# Editing a helical minibinder against cytochrome c

The target was a cytochrome c from Betaproteobacteria, possibly a single domain of the protein: MKKILMLSLCAVLAGPTFAADDPVVARQTIFKQFKKDAAAMGKMVKADTFNKDEFSKLASHLDELAQQPWQHFPAGSASGQSKQKTDAKAEIWSKSADWTKAIDNLKAETAKLKQVAANGDVASIKIQFGAVQKTCKSCHDSFRKD

The starting binder was an 88-residue minibinder: MSARLRYNVELLKQAKSNAEDFVSQLEKAKGPSDTGFIEMTEVQVEVMRELIREIEEEGDLNEEIERLIREVKGLAERLDELIEEKRP

Predicted complex (target, then binder):
């Protein structure tokens, strides 16, 4: 209900922004940016030298992105229920407490990464990035179709 | 135990926990894993090995750190095997 109202309001206020009108497209666009940042960060961790300042900028953006997709999961947008192809499992809605906990875990780990990237040493930054990666995979296993 | 030793113990414990979860997830997979997850796992192995190198180069080791290093090395070797097995 709040998600439907927010999408309707955004469509009216923003004019014809086609991505904002389809919640499946909207969340997929956000996840694409998240994946791009995470992939770039992974390459930086593997490089011969570690650019802490650039990594910190990506960690901040990743944390910002981690807040955004969840409003774009209305009921009826699971795999096989939407015109836009999606791998979202029905368990997102039938196990909503587990879904909320997975979201909270991801947000916690990206917030820690932002903090550690700004204030910690390189070893602690890379280990916390690993915790974010683990959380991404765990959420995908529970709520995304193979 | 010094503050540095305690800090290194905590880093190794975190690396171990991350690696154990990745091993569990890869062992449960039926067939090849997607390229993105394989790349994430490769990052984990690199981070684990770099952490071990840095701690060993410091040279200030105790029995607990030596045990954790052995465990993390074993997990890194297991992840290498799983990466090759599950690569698409």
């Amino acid at each position: 209900m709040k998600k439907i109202l927010m999408l309707s309001l955004c469509a009216v206020l923003a004019g014809p922004t086609f991505a904002a009108d389809d919640p499946v497209v909207a969340r997929q666009t956000i996840f694409k940016q998240f994946k791009k940042d995470a992939a770039a960060m992974g390459k930086m961790v593997k490089a011969d030298t570690f650019n802490k300042d650039e990594f910190s900028k990506l960690a901040s953006h990743l944390d910002e992105l981690a807040q955004q997709p969840w409003q774009h999961f209305p009921a009826g947008s699971a795999s096989g229920q939407s015109k836009q192809k999606t791998d979202a499992k029905a368990e997102i809605w039938s196990k909503s407490a587990d879904w909320t906990k997975a979201i909270d875990n991801l947000k916690a780990e990206t917030a820690k990464l932002k903090q550690v990237a700004a204030n910690g040493d390189v070893a602690s930054i890379k280990i916390q990035f690993g915790a974010v990666q683990k959380t991404c995979k765990s959420c995908h296993d529970s709520f995304r179709k193979d | 135990m010094s503050a540095r030793l305690r800090y290194n113990v905590e880093l190794l414990k975190q690396a171990k926990s991350n690696a154990e979860d990745f091993v569990s997830q890869l062992e449960k997979a039926k067939g090849p894993s997607d390229t993105g997850f394989i790349e994430m796992t490769e990052v984990q192995v690199e981070v684990m090995r770099e952490l071990i190198r840095e701690i060993e180069e410091e040279g200030d080791l105790n029995e607990e750190i030596e045990r954790l290093i052995r465990e993390v090395k074993g997990l890194a070797e297991r992840l290498d095997e799983l990466i090759e097995e599950k690569r698409p």

The site lay mainly on two helical stretches of the target, one around V45 and K46 and the other running from A123 to S138, with D121 in a loop nearby. Binder helix 1 followed the second stretch, from its Y7 beside target D121 to its Q25 beside target K137, while helix 2 touched both stretches. All structures and binding effects here were computed, not measured, and may be mistaken.

## The contact faces of helices 1 and 2

The first candidate carried V43->T, and the prediction was that binding went up. Binder V43 had rested against target V45 and K46, and threonine kept both partners, while binder N18 gained a contact with target K134. Threonine retains valine's branched shape but trades a methyl for a hydroxyl, which may have suited a spot beside a lysine, although the contacts did not establish why. This candidate became the working design.

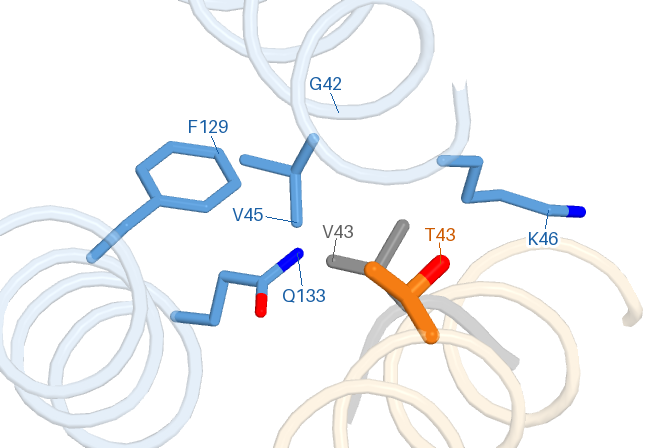
Binder V43->T, with the old side chain in gray, the new one in orange, and target G42, V45, K46, F129 and Q133 in blue. Throughout, dashed lines are the polar contacts of just the one model drawn; a bond that most other predictions lack is treated as absent in the text.

Once Y7->R was in the sequence, predicted affinity was essentially unchanged. Binder Y7 had leaned on target D121 and hydrogen-bonded to it, whereas arginine formed a salt bridge. One way of engaging the carboxylate apparently replaced another, and the working design kept Y7.

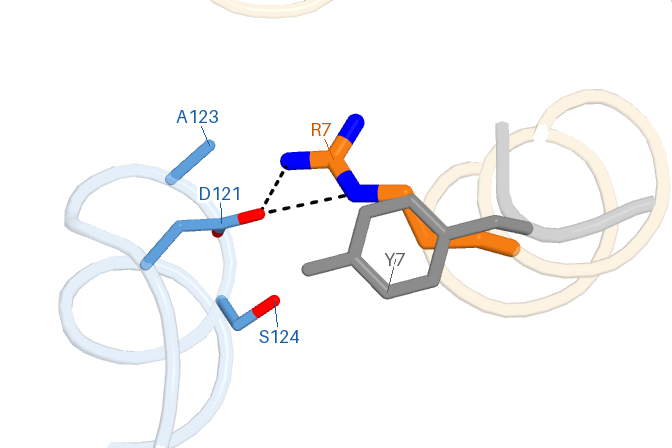
Binder Y7->R beside target D121, A123 and S124.

As for T43->V, Q44->A, E46->D and I69->L together, the binder ended up with far worse predicted binding. Binder Q44 had touched target G130 and hydrogen-bonded to Q133, and alanine did neither. Binder position 43 kept its partners, 46 still only grazed target K46, and 69 stayed clear of the target. Losing the glutamine contacts and undoing the threonine gain were plausible costs, but their shares could not be separated. The candidate was dropped.

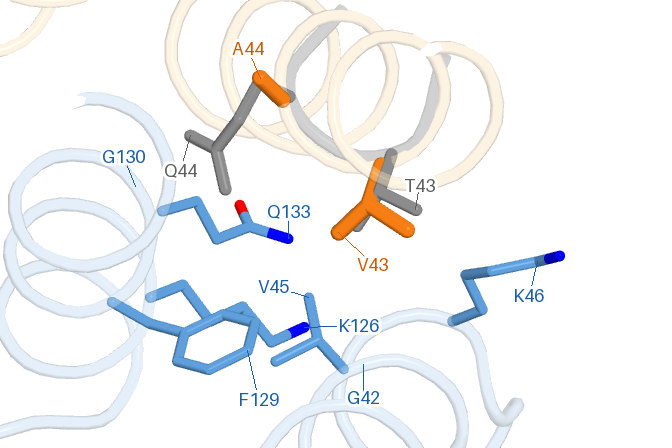
Binder T43->V and Q44->A near target V45, K46, G130 and Q133.

For D21->N, the computed verdict was destabilizing for binding. Binder D21 had formed a salt bridge with target K134. Asparagine, similar in size but uncharged, still lay against the lysine without that bridge, and a new contact between binder F22 and target Q133 did not compensate. The charge therefore seemed to matter, and D21 stayed.

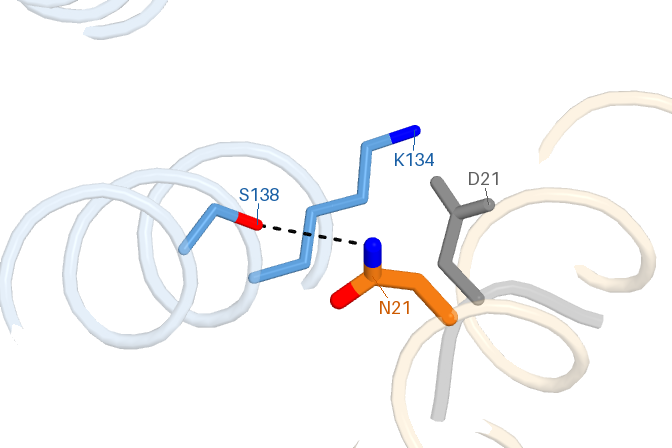
Binder D21->N beside target K134 and S138.

The combined edits L11->R, F22->V, M40->Y and V47->L greatly reduced predicted affinity. In the working design, binder L11 had met target S124, F22 had met target K134, M40 target Q133, and V47 target K126 and I127. The candidate could not be placed reliably on the target, so its new contacts were unknown. Reshaping so much nonpolar surface at once may have spoiled the fit, and no edit was kept.

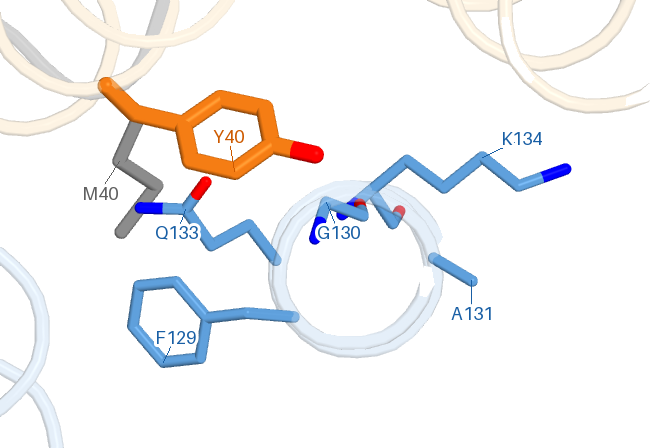
Binder M40->Y, laid onto the earlier design's pose, near target F129, G130, Q133 and K134.

## Position 17, the start of helix 2, and helix 3

With S17->D in place, modelled binding was about the same as for the working design. Neither side chain made lasting contact with the target, so the added charge apparently found no partner. The edit was not adopted.

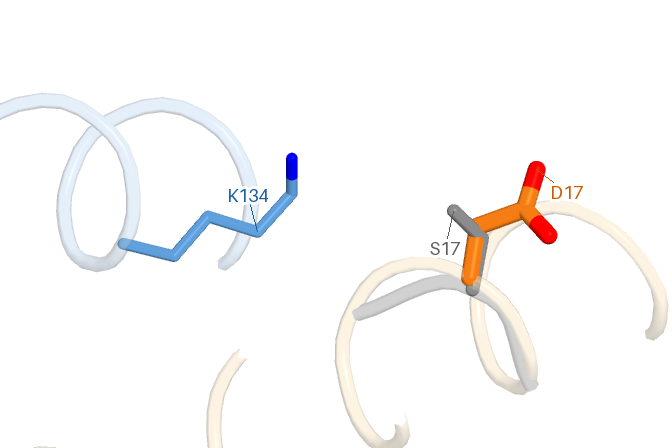
Binder S17->D with target K134.

The call for S17->E, G36->F, T43->V and E46->D together was that predicted binding rose. Binder G36, lacking a side chain, had made no stable contact, but phenylalanine reached target A38, A39, G42 and Q133. Alanines and glycine leave a shallow surface on a helix where a flat ring can lie. Binder V43 touched target K126 as well as V45 and K46, while binder E17 and D46 held no steady contact.

Elsewhere, binder A15, F22 and Q25 gained contacts with target I127, G130 and K134, respectively. Binder Q44 lost its hydrogen bond to target Q133, and binder E50 lost its salt bridge to target K126. The ring was a plausible contributor, but it was never added alone. All four edits entered the working design, returning position 43 to valine.

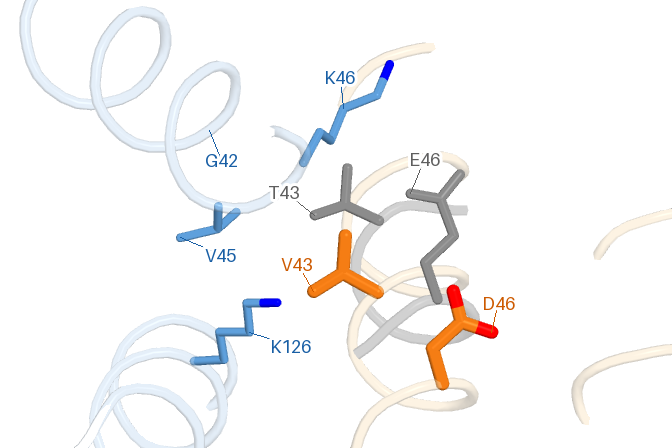
Binder T43->V and E46->D near target G42, V45, K46 and K126.

Once K73->R was introduced, computed affinity stayed about level. This binder position on helix 3 did not engage the target with either basic side chain, and lysine was retained.

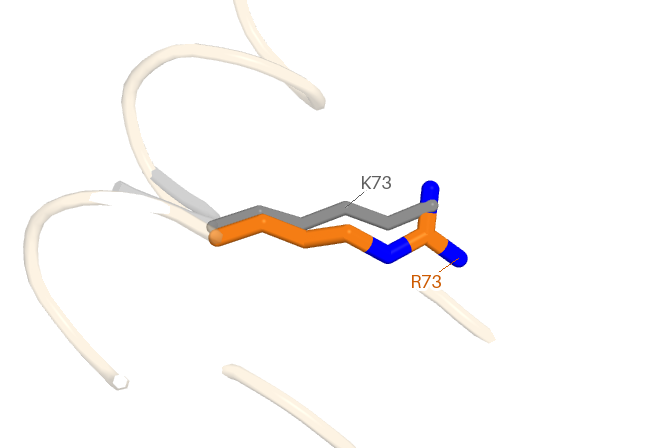
Binder K73->R, with no target residue near enough to draw.

## Aromatic and amide side chains across the interface

As for N18->E, F22->S, F36->S and M40->Q, the candidate was predicted to bind far worse. Binder S36 lost the ring's contacts, and S22 only brushed target K134. Binder M40 had spanned target G42, V45, K46, F129 and Q133, of which glutamine kept only Q133. Binder E18 gave up asparagine's hydrogen bond to the target I127 backbone, gaining a salt bridge and a backbone hydrogen bond with target K134.

The pose also shifted, bringing binder Q14 onto target I127 and Q128 while binder A15 and Q25 lost contacts. The new polar pairings apparently could not repay the lost packing, and the candidate was discarded.

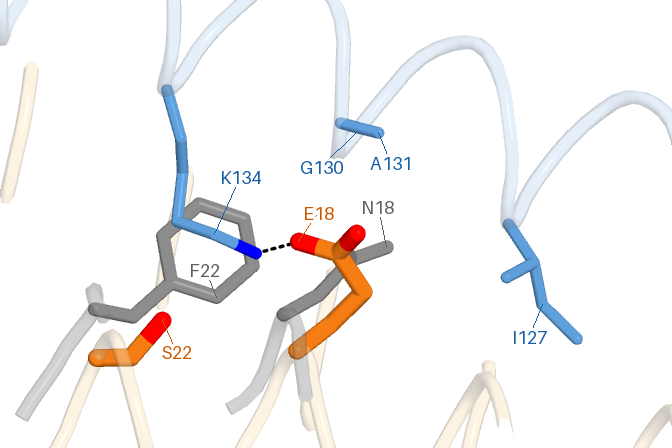
Binder N18->E and F22->S near target I127, G130, A131 and K134.

For Y7->R, Q14->F, E39->Q and Q44->S, the predicted verdict was strongly destabilizing for binding. Binder F14 settled against target I127 and Q128, but binder R7 scarcely reached target D121 this time. Binder Q39 lost glutamate's salt bridge to target K46, and S44 lost glutamine's contacts with target G130 and the K126 backbone. The accumulated polar losses may have outweighed the new ring, and the working design stood.

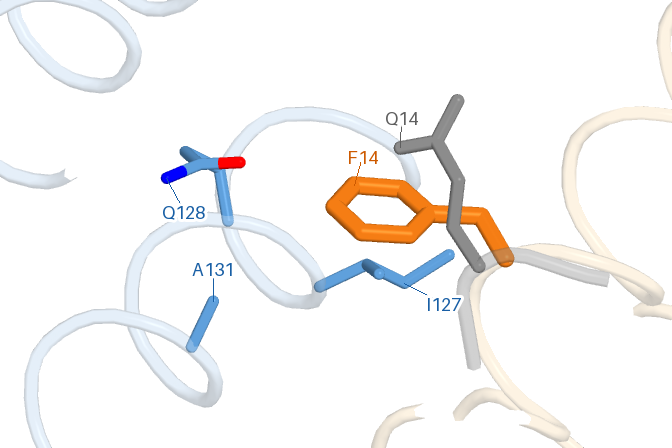
Binder Q14->F beside target I127, Q128 and A131.

The edits L11->Y, F36->W, F37->Q and V43->L sharply reduced modelled affinity. No dependable bound arrangement emerged. Binder L11 had fitted against target S124 and I127, and it grew larger, as did binder F36 and V43. Binder position 37 lost the ring that had rested on target K137. Crowding was a possible but unconfirmed cause, and the edits were set aside.

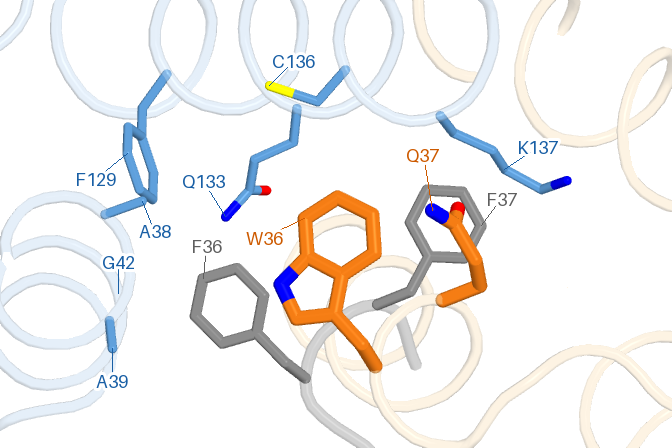
Binder F36->W and F37->Q near target A38, A39, G42, Q133 and K137.

## Position 44 and the surfaces of the three helices

With I69->M in place, predicted binding roughly matched that of the working design. Neither residue at this helix 3 position engaged the target, and the binder kept isoleucine.

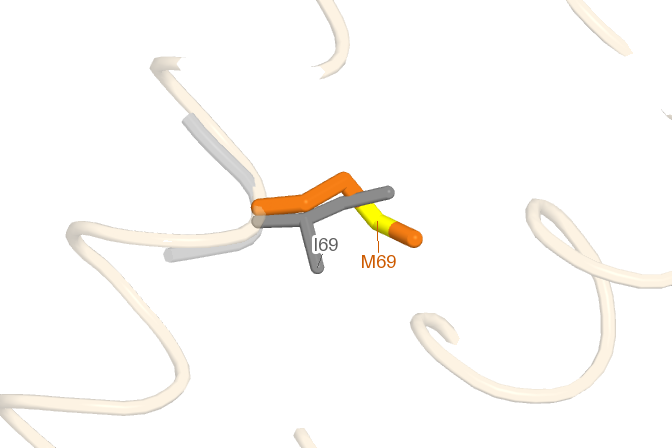
Binder I69->M, with no target residue close enough to show.

The call for E10->R was that computed binding stayed flat. Although on helix 1, binder position 10 had no regular target partner with either charge, which probably explained the indifference. E10 remained.

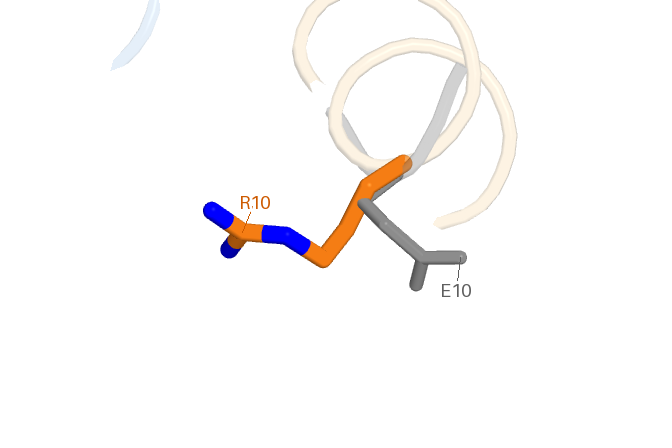
Binder E10->R, with no target residue within drawing range.

Once Q44->A was made alone, expected affinity was about unchanged. Binder Q44 had touched target G130 and hydrogen-bonded to the target K126 backbone, and alanine lost both without evident cost. A visible hydrogen bond thus need not add to predicted binding. The earlier candidate containing this edit had a different background, in which the glutamine bonded to target Q133, so its role there remained open. Q44 was retained.

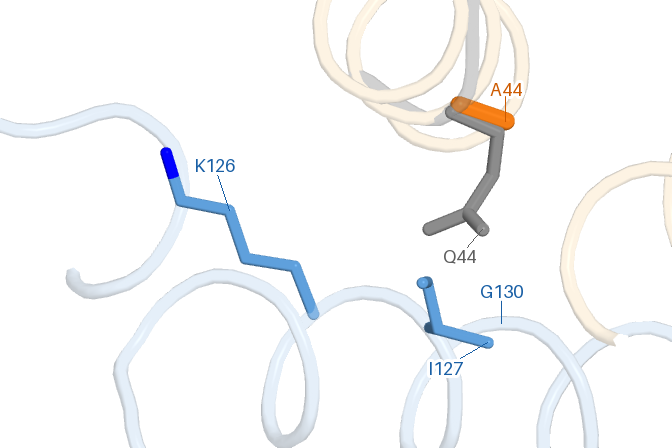
Binder Q44->A beside target K126, I127 and G130.

As for T35->M, the binder was predicted to bind about as well as before. Despite adjoining binder F36, neither threonine nor the longer methionine held on to the target, and the edit was left out.

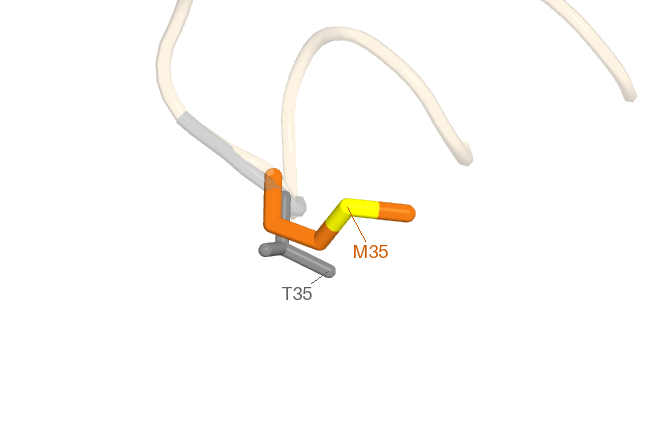
Binder T35->M, with no target residue near enough to appear.

## Along helix 1 and across to helix 2

For Y7->G, N18->D, F37->Y and E39->K, the computed verdict was severely destabilizing for binding. The candidate had no trustworthy pose, so only the old contacts offered clues. Glycine removed the side chain that met target D121, aspartate lacked the amide that had bonded to the target I127 backbone, and lysine put a positive charge where an acid had paired with target K46. Any of these, or the added hydroxyl at binder position 37, could have contributed. None was kept.

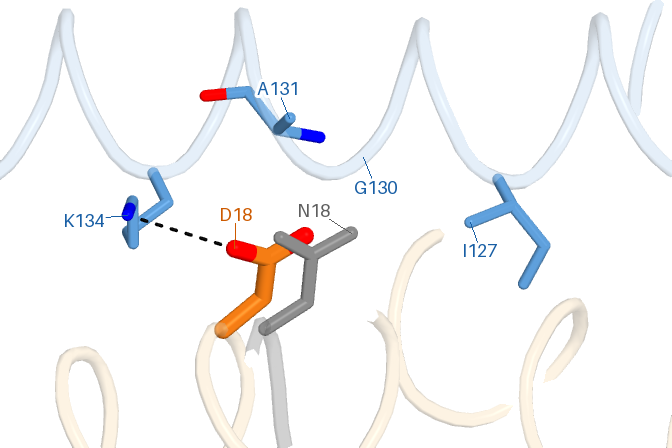
Binder N18->D near target I127, G130, A131 and K134.

The edits A15->L, F22->I, Q25->I and F36->N were together roughly neutral for predicted affinity. Binder L15 still met target I127, I22 only skimmed target K134, and I25 kept target K137 but lost K134. Binder N36 made none of the ring's contacts, and binder M40 and V43 also lost some packing. The contacts did not explain this tolerance, which cautioned against treating F36 as essential. The working design was unchanged.

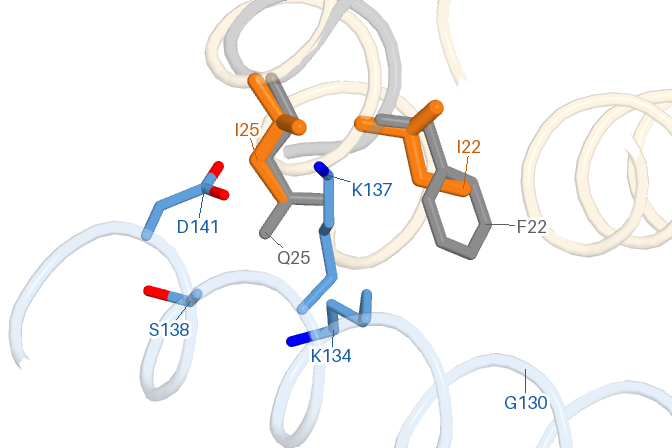
Binder Q25->I and F22->I near target G130, K134, K137 and S138.

## The whole interface

The best design differed from the start by S17->E, G36->F and E46->D. It had a confidently modelled interface and was predicted to bind far better than the starting binder.

Its sequence was: MSARLRYNVELLKQAKENAEDFVSQLEKAKGPSDTFFIEMTEVQVDVMRELIREIEEEGDLNEEIERLIREVKGLAERLDELIEEKRP

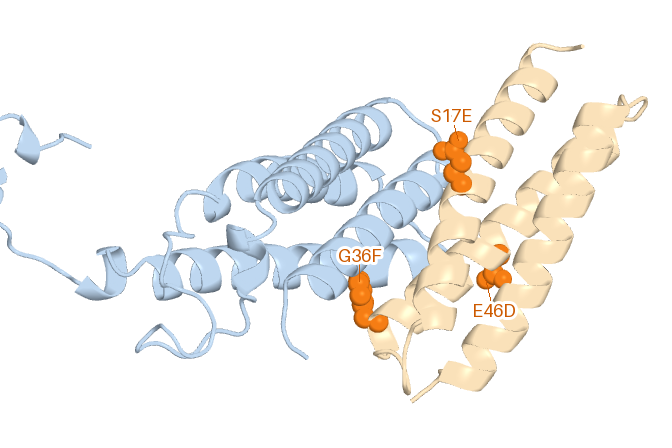
The final complex, with the target in pale blue, the binder in pale orange, and side chains that differ from the start as orange spheres.

The predictions favored a largely nonpolar face across two binder helices. Binder L11, A15 and V47 gathered around target I127, M40 and V43 bridged the two target stretches, and F22 and F37 lay along target K134 and K137. Binder F36 covered the small residues around target G42, although one combination did without both F36 and F22. Position 43 suited a small branched side chain, with threonine preferred in the only direct comparison.

Among polar contacts, the clearest preference was for an acid at binder position 21, facing target K134. Binder E39 opposite target K46 and N18 at the target I127 backbone had support only from grouped edits. Binder position 7 accepted tyrosine or arginine beside target D121, and 44 tolerated alanine in the best design. Single edits at binder positions 10, 17, 35, 69 and 73 offered no gain. The predictions argued against neutralizing binder D21, removing several polar partners together, or reshaping binder L11, M40 or V43 alongside several other packing residues.